The target was the Cdc25 phosphatase Ibp1 from Zoopagomycota.

Target sequence: MASFISAQELAQLVRDPTKTAGTDYLVVDVRDSDFAVGHIPGALNVPAHDMYAKAGSIIDTYSHVPLVVFHCMLSQQRGPKAARIYKETVDGRLKVSAPNDPLFAQSVRVLDRGFGGWVDSFLKTEPNLISNFDQEMWDTL

Starting minibinder sequence: SREAAARRLRRLLRKLRPLLERMQADARRGEFSKRDHIAFSFIHSFAYDFWYQDLKGGYEELFEELMRLKRAADAA

This is the structural model for those sequences.
Amino acid sequence: MASFISAQELAQLVRDPTKTAGTDYLVVDVRDSDFAVGHIPGALNVPAHDMYAKAGSIIDTYSHVPLVVFHCMLSQQRGPKAARIYKETVDGRLKVSAPNDPLFAQSVRVLDRGFGGWVDSFLKTEPNLISNFDQEMWDTL
Amino acid sequence: SREAAARRLRRLLRKLRPLLERMQADARRGEFSKRDHIAFSFIHSFAYDFWYQDLKGGYEELFEELMRLKRAADAA
Repeated sequence: MASFISAQELAQLVRDPTKTAGTDYLVVDVRDSDFAVGHIPGALNVPAHDMYAKAGSIIDTYSHVPLVVFHCMLSQQRGPKAARIYKETVDGRLKVSAPNDPLFAQSVRVLDRGFGGWVDSFLKTEPNLISNFDQEMWDTL
Repeated sequence: SREAAARRLRRLLRKLRPLLERMQADARRGEFSKRDHIAFSFIHSFAYDFWYQDLKGGYEELFEELMRLKRAADAA
């Protein structure tokens, strides 16, 4: 079962100019087309319904990344499920991997409270932590 | 608390009603735009996650409205 990471903890990585998404950490946003309403900078969008088909290719590309963070809008259902699918795929890969495979050290987390929590945390004080934010759409809430 | 969540959802439904009505009108005219699809996905994200939190009652109404809209959009 994947553990949670807080918005405050993840933001330390995202705001750090010495850290690079896809190298030092990876955020996998499993929302569908509402990814366009705004997202965490550098996030990879893999809709949740594609996770079984895509988990292998994510591992192939990002096995050296020490931290992979999954989320949806509130991280209640789709985010945790995506993380579970990914971890199960990782576990299968590790059964036949060399002992020094960096994938052994990869941490898989779920962003607590999802993108909604991210917006609540940072829209007012650090809006640059939200890429492509659609304020008009958000104001319908 | 469940009561607080229910109050929040009822406020949300009242706020979203005009948007949902515009989207339904767009679907009936065969004019369901890219922005309408994004709005649908945005609202559905909340309904989906709230439904799976087992916060029944208040969230069923939103889910039913979204499914009605989906059917109208698919028929257009």

Every structure and outcome here reflects a prediction model's view of the interface, not a laboratory measurement.

In the first step, our model suggested that two binder swaps, Q to R at position 53 and M to E at position 67, together enhanced recognition of the target. On helix 2, Q53 had only grazed target Q76 and Q77, whereas the longer R53 rested against Q76. Position 67, on helix 3, made no lasting target contact with either side chain. The arginine was thus the likelier contributor, although neither swap was tested alone. Both were carried forward in the running best.

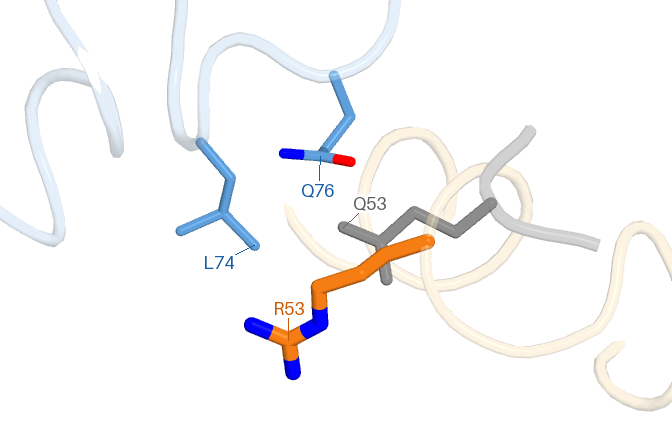
Q to R at position 53, with the old side chain in gray, the new one in orange, and target L74 and Q76 in blue. Throughout, dashed lines are the polar contacts of just the one model drawn; the text follows the consensus of the predictions, so the two can differ.

The second step tested S to R at position 41, which was predicted to worsen binding greatly. On helix 2, S41 had sat against target S33 and D34, hydrogen bonding to both backbones and to the D34 side chain. With arginine, the binder could not be placed reliably. Its charge might have suited an aspartate, but its bulk probably did not fit so close to the target backbone. The swap was discarded.

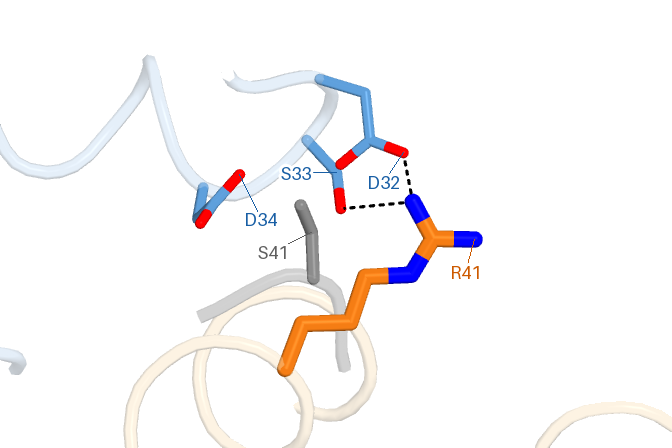
S to R at position 41, beside target D32, S33 and D34.

Swapping S to Q at position 41 probably impaired binding severely as well, according to the prediction. Glutamine can donate and accept hydrogen bonds, yet no dependable complex emerged. This suggested that the bonds to target S33 and D34 required a short side chain as well as a polar one, and the binder kept S41.

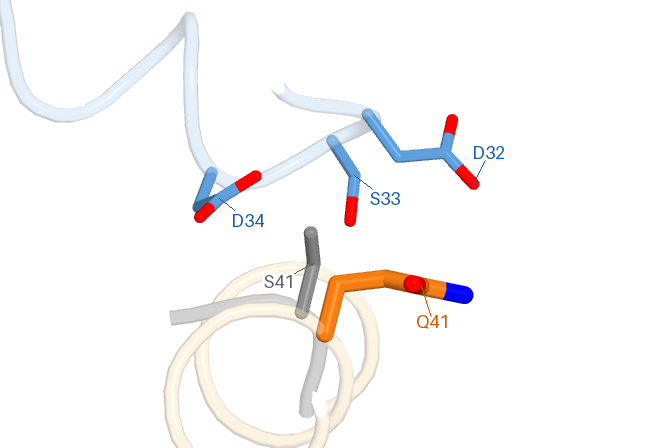
S to Q at position 41, with target D32, S33 and D34.

Our model next indicated that A to M at position 39 with D to L at position 49 strongly hindered recognition. Of these helix 2 residues, A39 had touched target M137, while D49 had lain against target L74 and hydrogen bonded to its backbone. The variant had no well-defined bound position and was dropped. Leucine could not supply that side-chain hydrogen bond, and methionine may have crowded the target, but the two effects could not be separated.

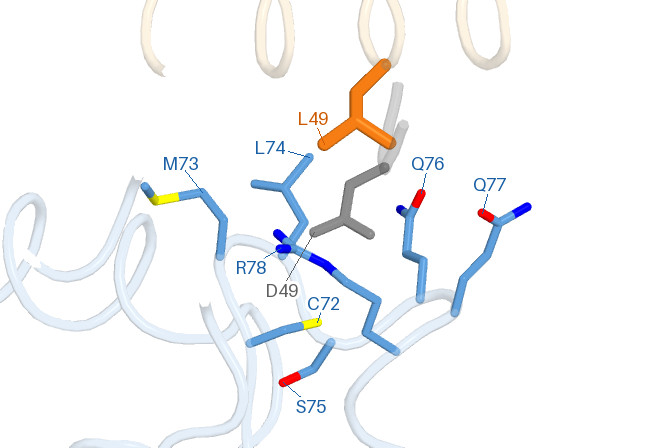
D to L at position 49, alongside the target stretch from C72 to R78.

The fifth step considered S to R at position 45, which made predicted binding much worse. S45, on helix 2, had hydrogen bonded to target D34 and R78 while contacting target M73. The model found no convincing arrangement for the variant, plausibly because arginine was too large for the site and brought a positive charge near target R78. The serine stayed.

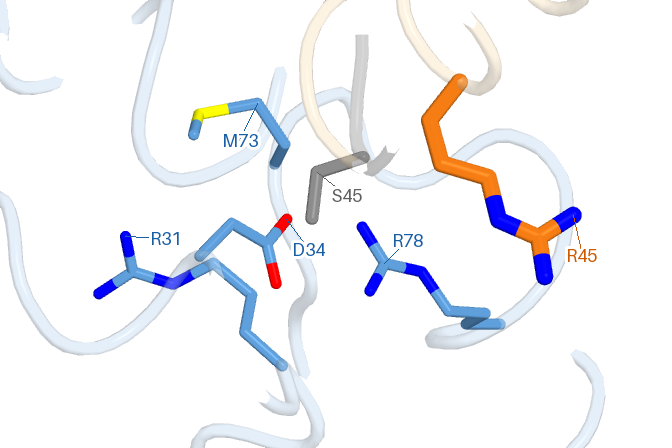
S to R at position 45, among target R31, D34, M73 and R78.

Combining S to A at position 41, Y to F at position 48 and D to S at position 49 probably caused a large loss of binding, as modelled. In the running best, Y48 on helix 2 had leaned on target Q77 and R78, while binder S41 and D49 had supplied hydrogen bonds. The variant's placement was uncertain, and it was set aside. Removing the serine hydroxyl and shortening the aspartate could each have disrupted those bonds, although no single swap could be blamed.

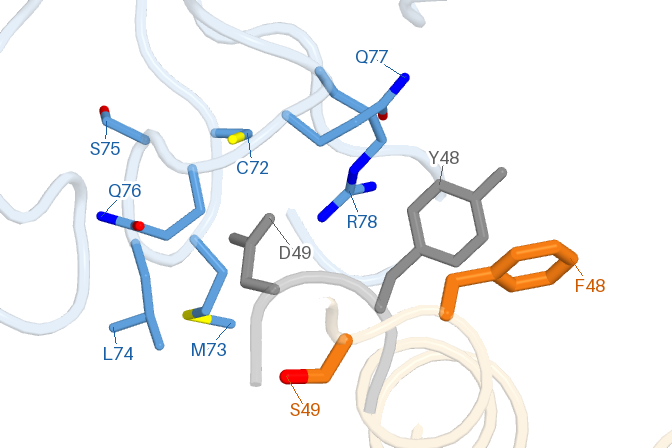
D to S at position 49 and Y to F at position 48, laid onto the earlier design's pose beside target C72 to R78.

The model suggested that F to Y at position 42, S to W at position 45 and D to L at position 49 together greatly hindered recognition. F42, on helix 2, had nestled in a mostly hydrophobic patch formed by target D34, V37, M73, M137, W138 and L141. No reliable complex was obtained, and none of the swaps was kept. Possible causes included a buried tyrosine hydroxyl, an oversized tryptophan and the loss of hydrogen bonds from binder S45 and D49.

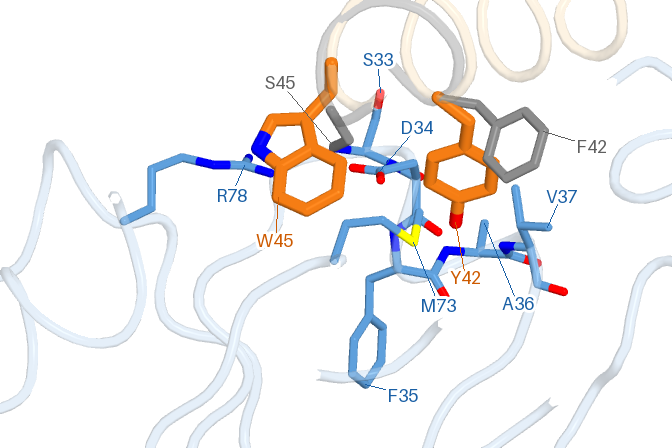
F to Y at position 42 and S to W at position 45, overlaid on the earlier design's pose near target D34, V37, M73 and R78.

The eighth step examined S to Y at position 45, which was expected to weaken binding sharply. Tyrosine retained a hydroxyl, but the binder's position could no longer be resolved. The ring presumably held that group too far out to bridge target D34 and R78 as serine had. Like the arginine result, this pointed to limited space, and the running best was unchanged.

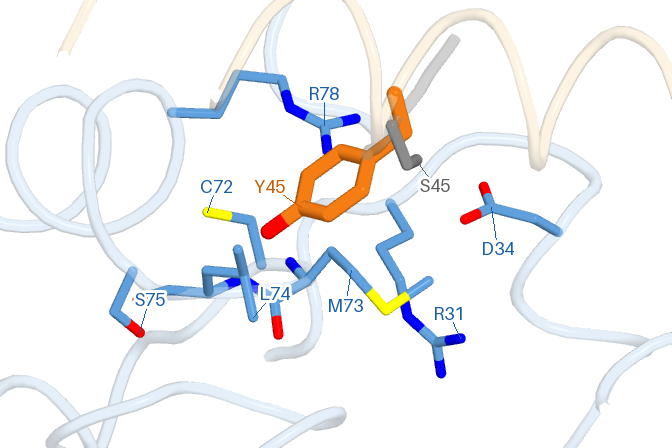
S to Y at position 45, laid onto the earlier design's pose near target R31, D34, M73 and R78.

Together, L to R at position 19, R to L at position 35 and Y to H at position 48 probably improved binding by a wide margin, according to the model. On helix 1, L19 had touched target T140, whereas R19 had no stable partner. On helix 2, R35 had formed salt bridges with target D134 and E136 and lain against M137, which L35 only brushed. H48 kept the tyrosine's contact with target Q77 but not with R78.

Elsewhere, binder K15 and D49 gained hydrogen bonds to the backbones of target T140 and S75, respectively, and binder Y52 met target Q76. Binder L16, H37 and I38 lost their respective contacts with target L141, S33 and A36. The pattern suggested that helix 2 had settled toward the target loop containing S75 and Q76, although this step alone could not assign the credit. All three swaps entered the running best.

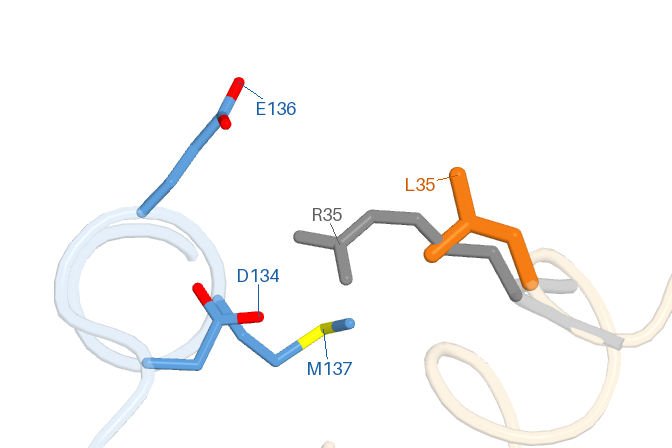
R to L at position 35, near target D134, E136 and M137.

Our model suggested that the reverse swap, L to R at position 35, hindered recognition. Arginine recovered the salt bridge with target D134 and the packing against M137, and binder I38 and S41 also gained contacts. However, binder D49 lost its hydrogen bonds to the backbones of target L74 and S75, and binder Y52 left target Q76. The hold on that loop appeared to matter more than the salt bridge. L35 was retained.

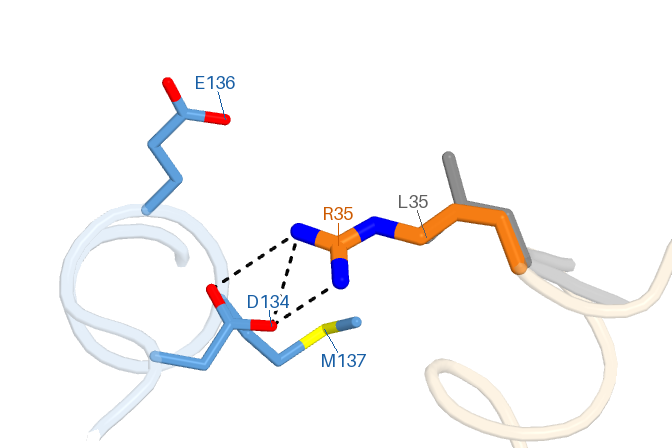
L to R at position 35, with target D134, E136 and M137.

The eleventh step considered another reversal, H to Y at position 48, which worsened computed binding substantially. Tyrosine lay against target R78 instead of Q77. Binder S41 gained packing with target S33, and binder K70 formed a salt bridge with target D32. Meanwhile, binder D49 lost its bond to the target S75 backbone, and binder Y52 parted from target Q76 and Q77. The larger ring may have kept its neighbours from seating against the loop. The running best kept H48.

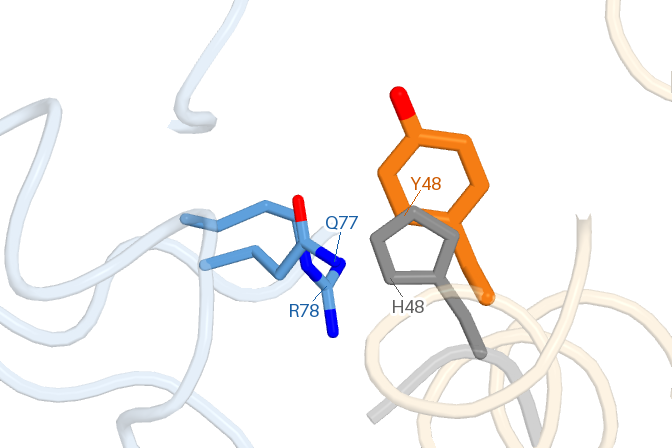
H to Y at position 48, beside target Q77 and R78.

Swapping E to R at position 31 probably impaired binding heavily, judging by the prediction. E31 lay in a binder loop and had no persistent target contact, yet the variant could not be positioned with confidence. The contacts did not explain this result, and the swap was rejected.

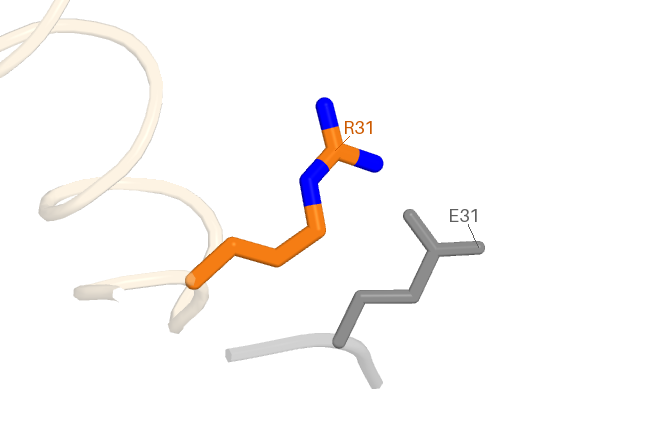
E to R at position 31, laid onto the earlier design's pose, with no target residue close enough to be drawn.

The model indicated that F to L at position 42 enhanced recognition. Leucine gave up the contact with target M73 but preserved those with D34, V37, M137, W138 and L141. The neighbouring binder S41 gained packing against target S33 and a hydrogen bond to the target D34 backbone. A smaller hydrophobic side chain apparently filled the patch while letting the serine approach more closely. This variant became the running best.

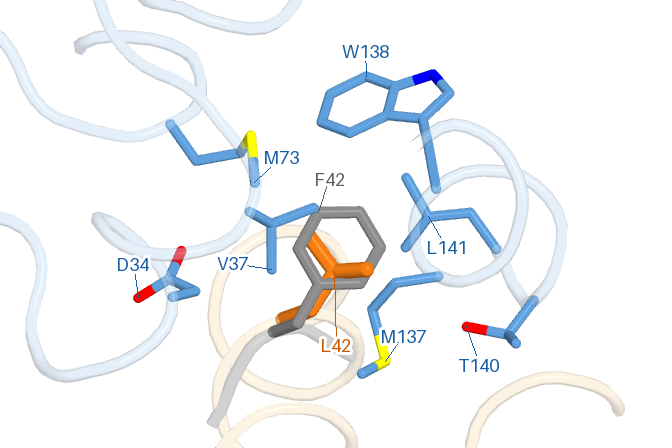
F to L at position 42, among target D34, V37, M73, M137, W138 and L141.

The next step tested A to F at position 39, which was predicted to make binding far worse. Alanine had fitted against target M137, and with phenylalanine no trustworthy bound structure appeared. The space probably had little room beyond a methyl group, a reading consistent with the earlier variant that included methionine here. A39 remained.

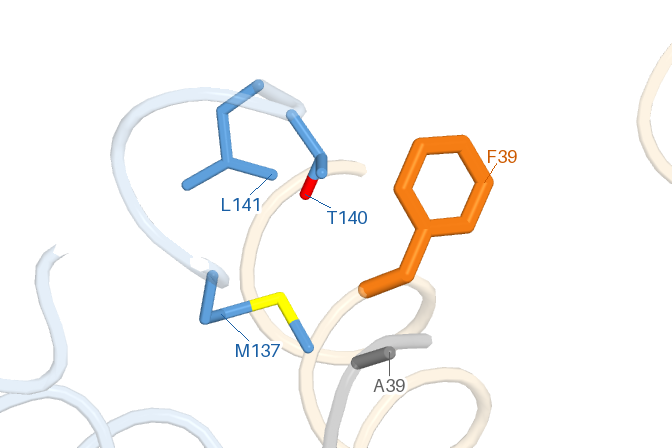
A to F at position 39, near target M137, T140 and L141.

As computed, S to R at position 41, L to W at position 42 and D to H at position 49 together probably impaired binding severely. The original residues had provided hydrogen bonds to target S33 and D34, the central hydrophobic packing, and bonds to the backbones of target L74 and S75. Enlarging all three left the complex poorly defined, possibly through crowding, although their separate contributions were unknown. The variant was discarded.

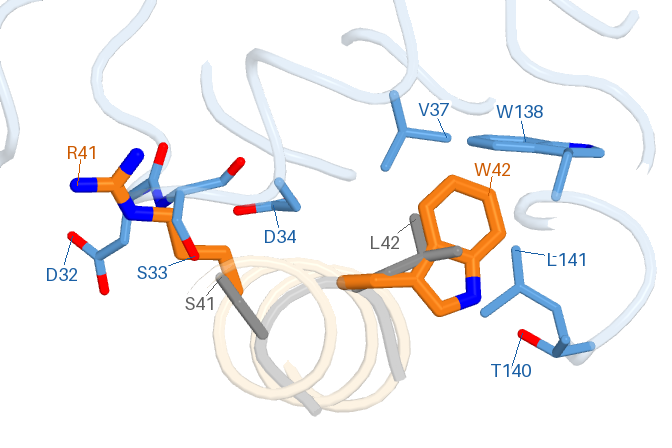
L to W at position 42 and S to R at position 41, overlaid on the earlier design's pose near target S33, D34, V37, W138 and L141.

Our model suggested that S to Y at position 41 with H to I at position 48 greatly hindered recognition. S41 had bonded to target S33 and D34, and H48 had rested on target Q77, but the variant gave no credible binding geometry. A bulky tyrosine fitted the pattern of earlier losses at position 41, although the branched, nonpolar isoleucine may also have contributed. Neither swap was kept.

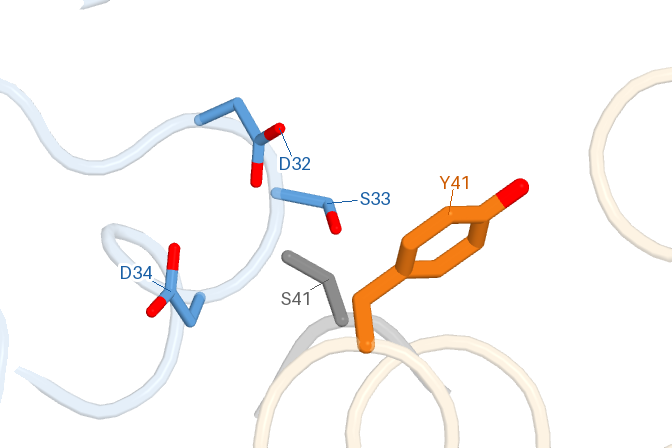
S to Y at position 41, beside target D32, S33 and D34.

The best design overall came from the thirteenth step and was predicted to bind far better than the start. It carried L to R at position 19, R to L at position 35, F to L at position 42, Y to H at position 48, Q to R at position 53 and M to E at position 67.

Final sequence: SREAAARRLRRLLRKLRPRLERMQADARRGEFSKLDHIAFSLIHSFAHDFWYRDLKGGYEELFEELERLKRAADAA

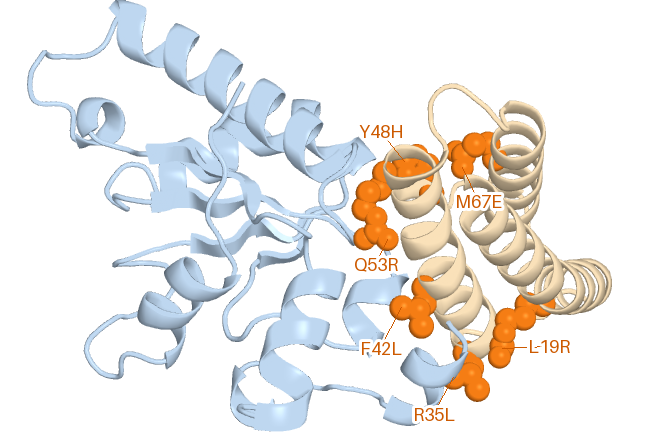
The whole final complex, with the target in pale blue, the binder in pale orange and the side chains that differ from the start as orange spheres.

Overall, the predictions favored a binder whose helix 2 lay close against the target, with compact side chains at its centre. They favored serines at positions 41 and 45 to hydrogen bond with target S33, D34 and R78, alanine at position 39 against target M137, and leucine over phenylalanine at position 42 in the hydrophobic patch. Binder F46 extended that packing to target M73 and L74. At the edges, binder L12 and K15 engaged the target's C-terminal end and binder K70 paired with target D32, although these four positions were never varied.

Along the target loop from L74 to Q77, the favored design used aspartate at position 49 for backbone hydrogen bonds, with binder H48, Y52 and R53 packing nearby. Histidine was preferred to tyrosine at position 48, and leucine to arginine at position 35, apparently because both preserved this hold. The predictions disfavored larger side chains at positions 39, 41 and 45, arginine at position 31, and every combination that replaced binder D49, although that residue was never swapped alone. They also disfavored gaining a peripheral salt bridge at the expense of contact with the loop.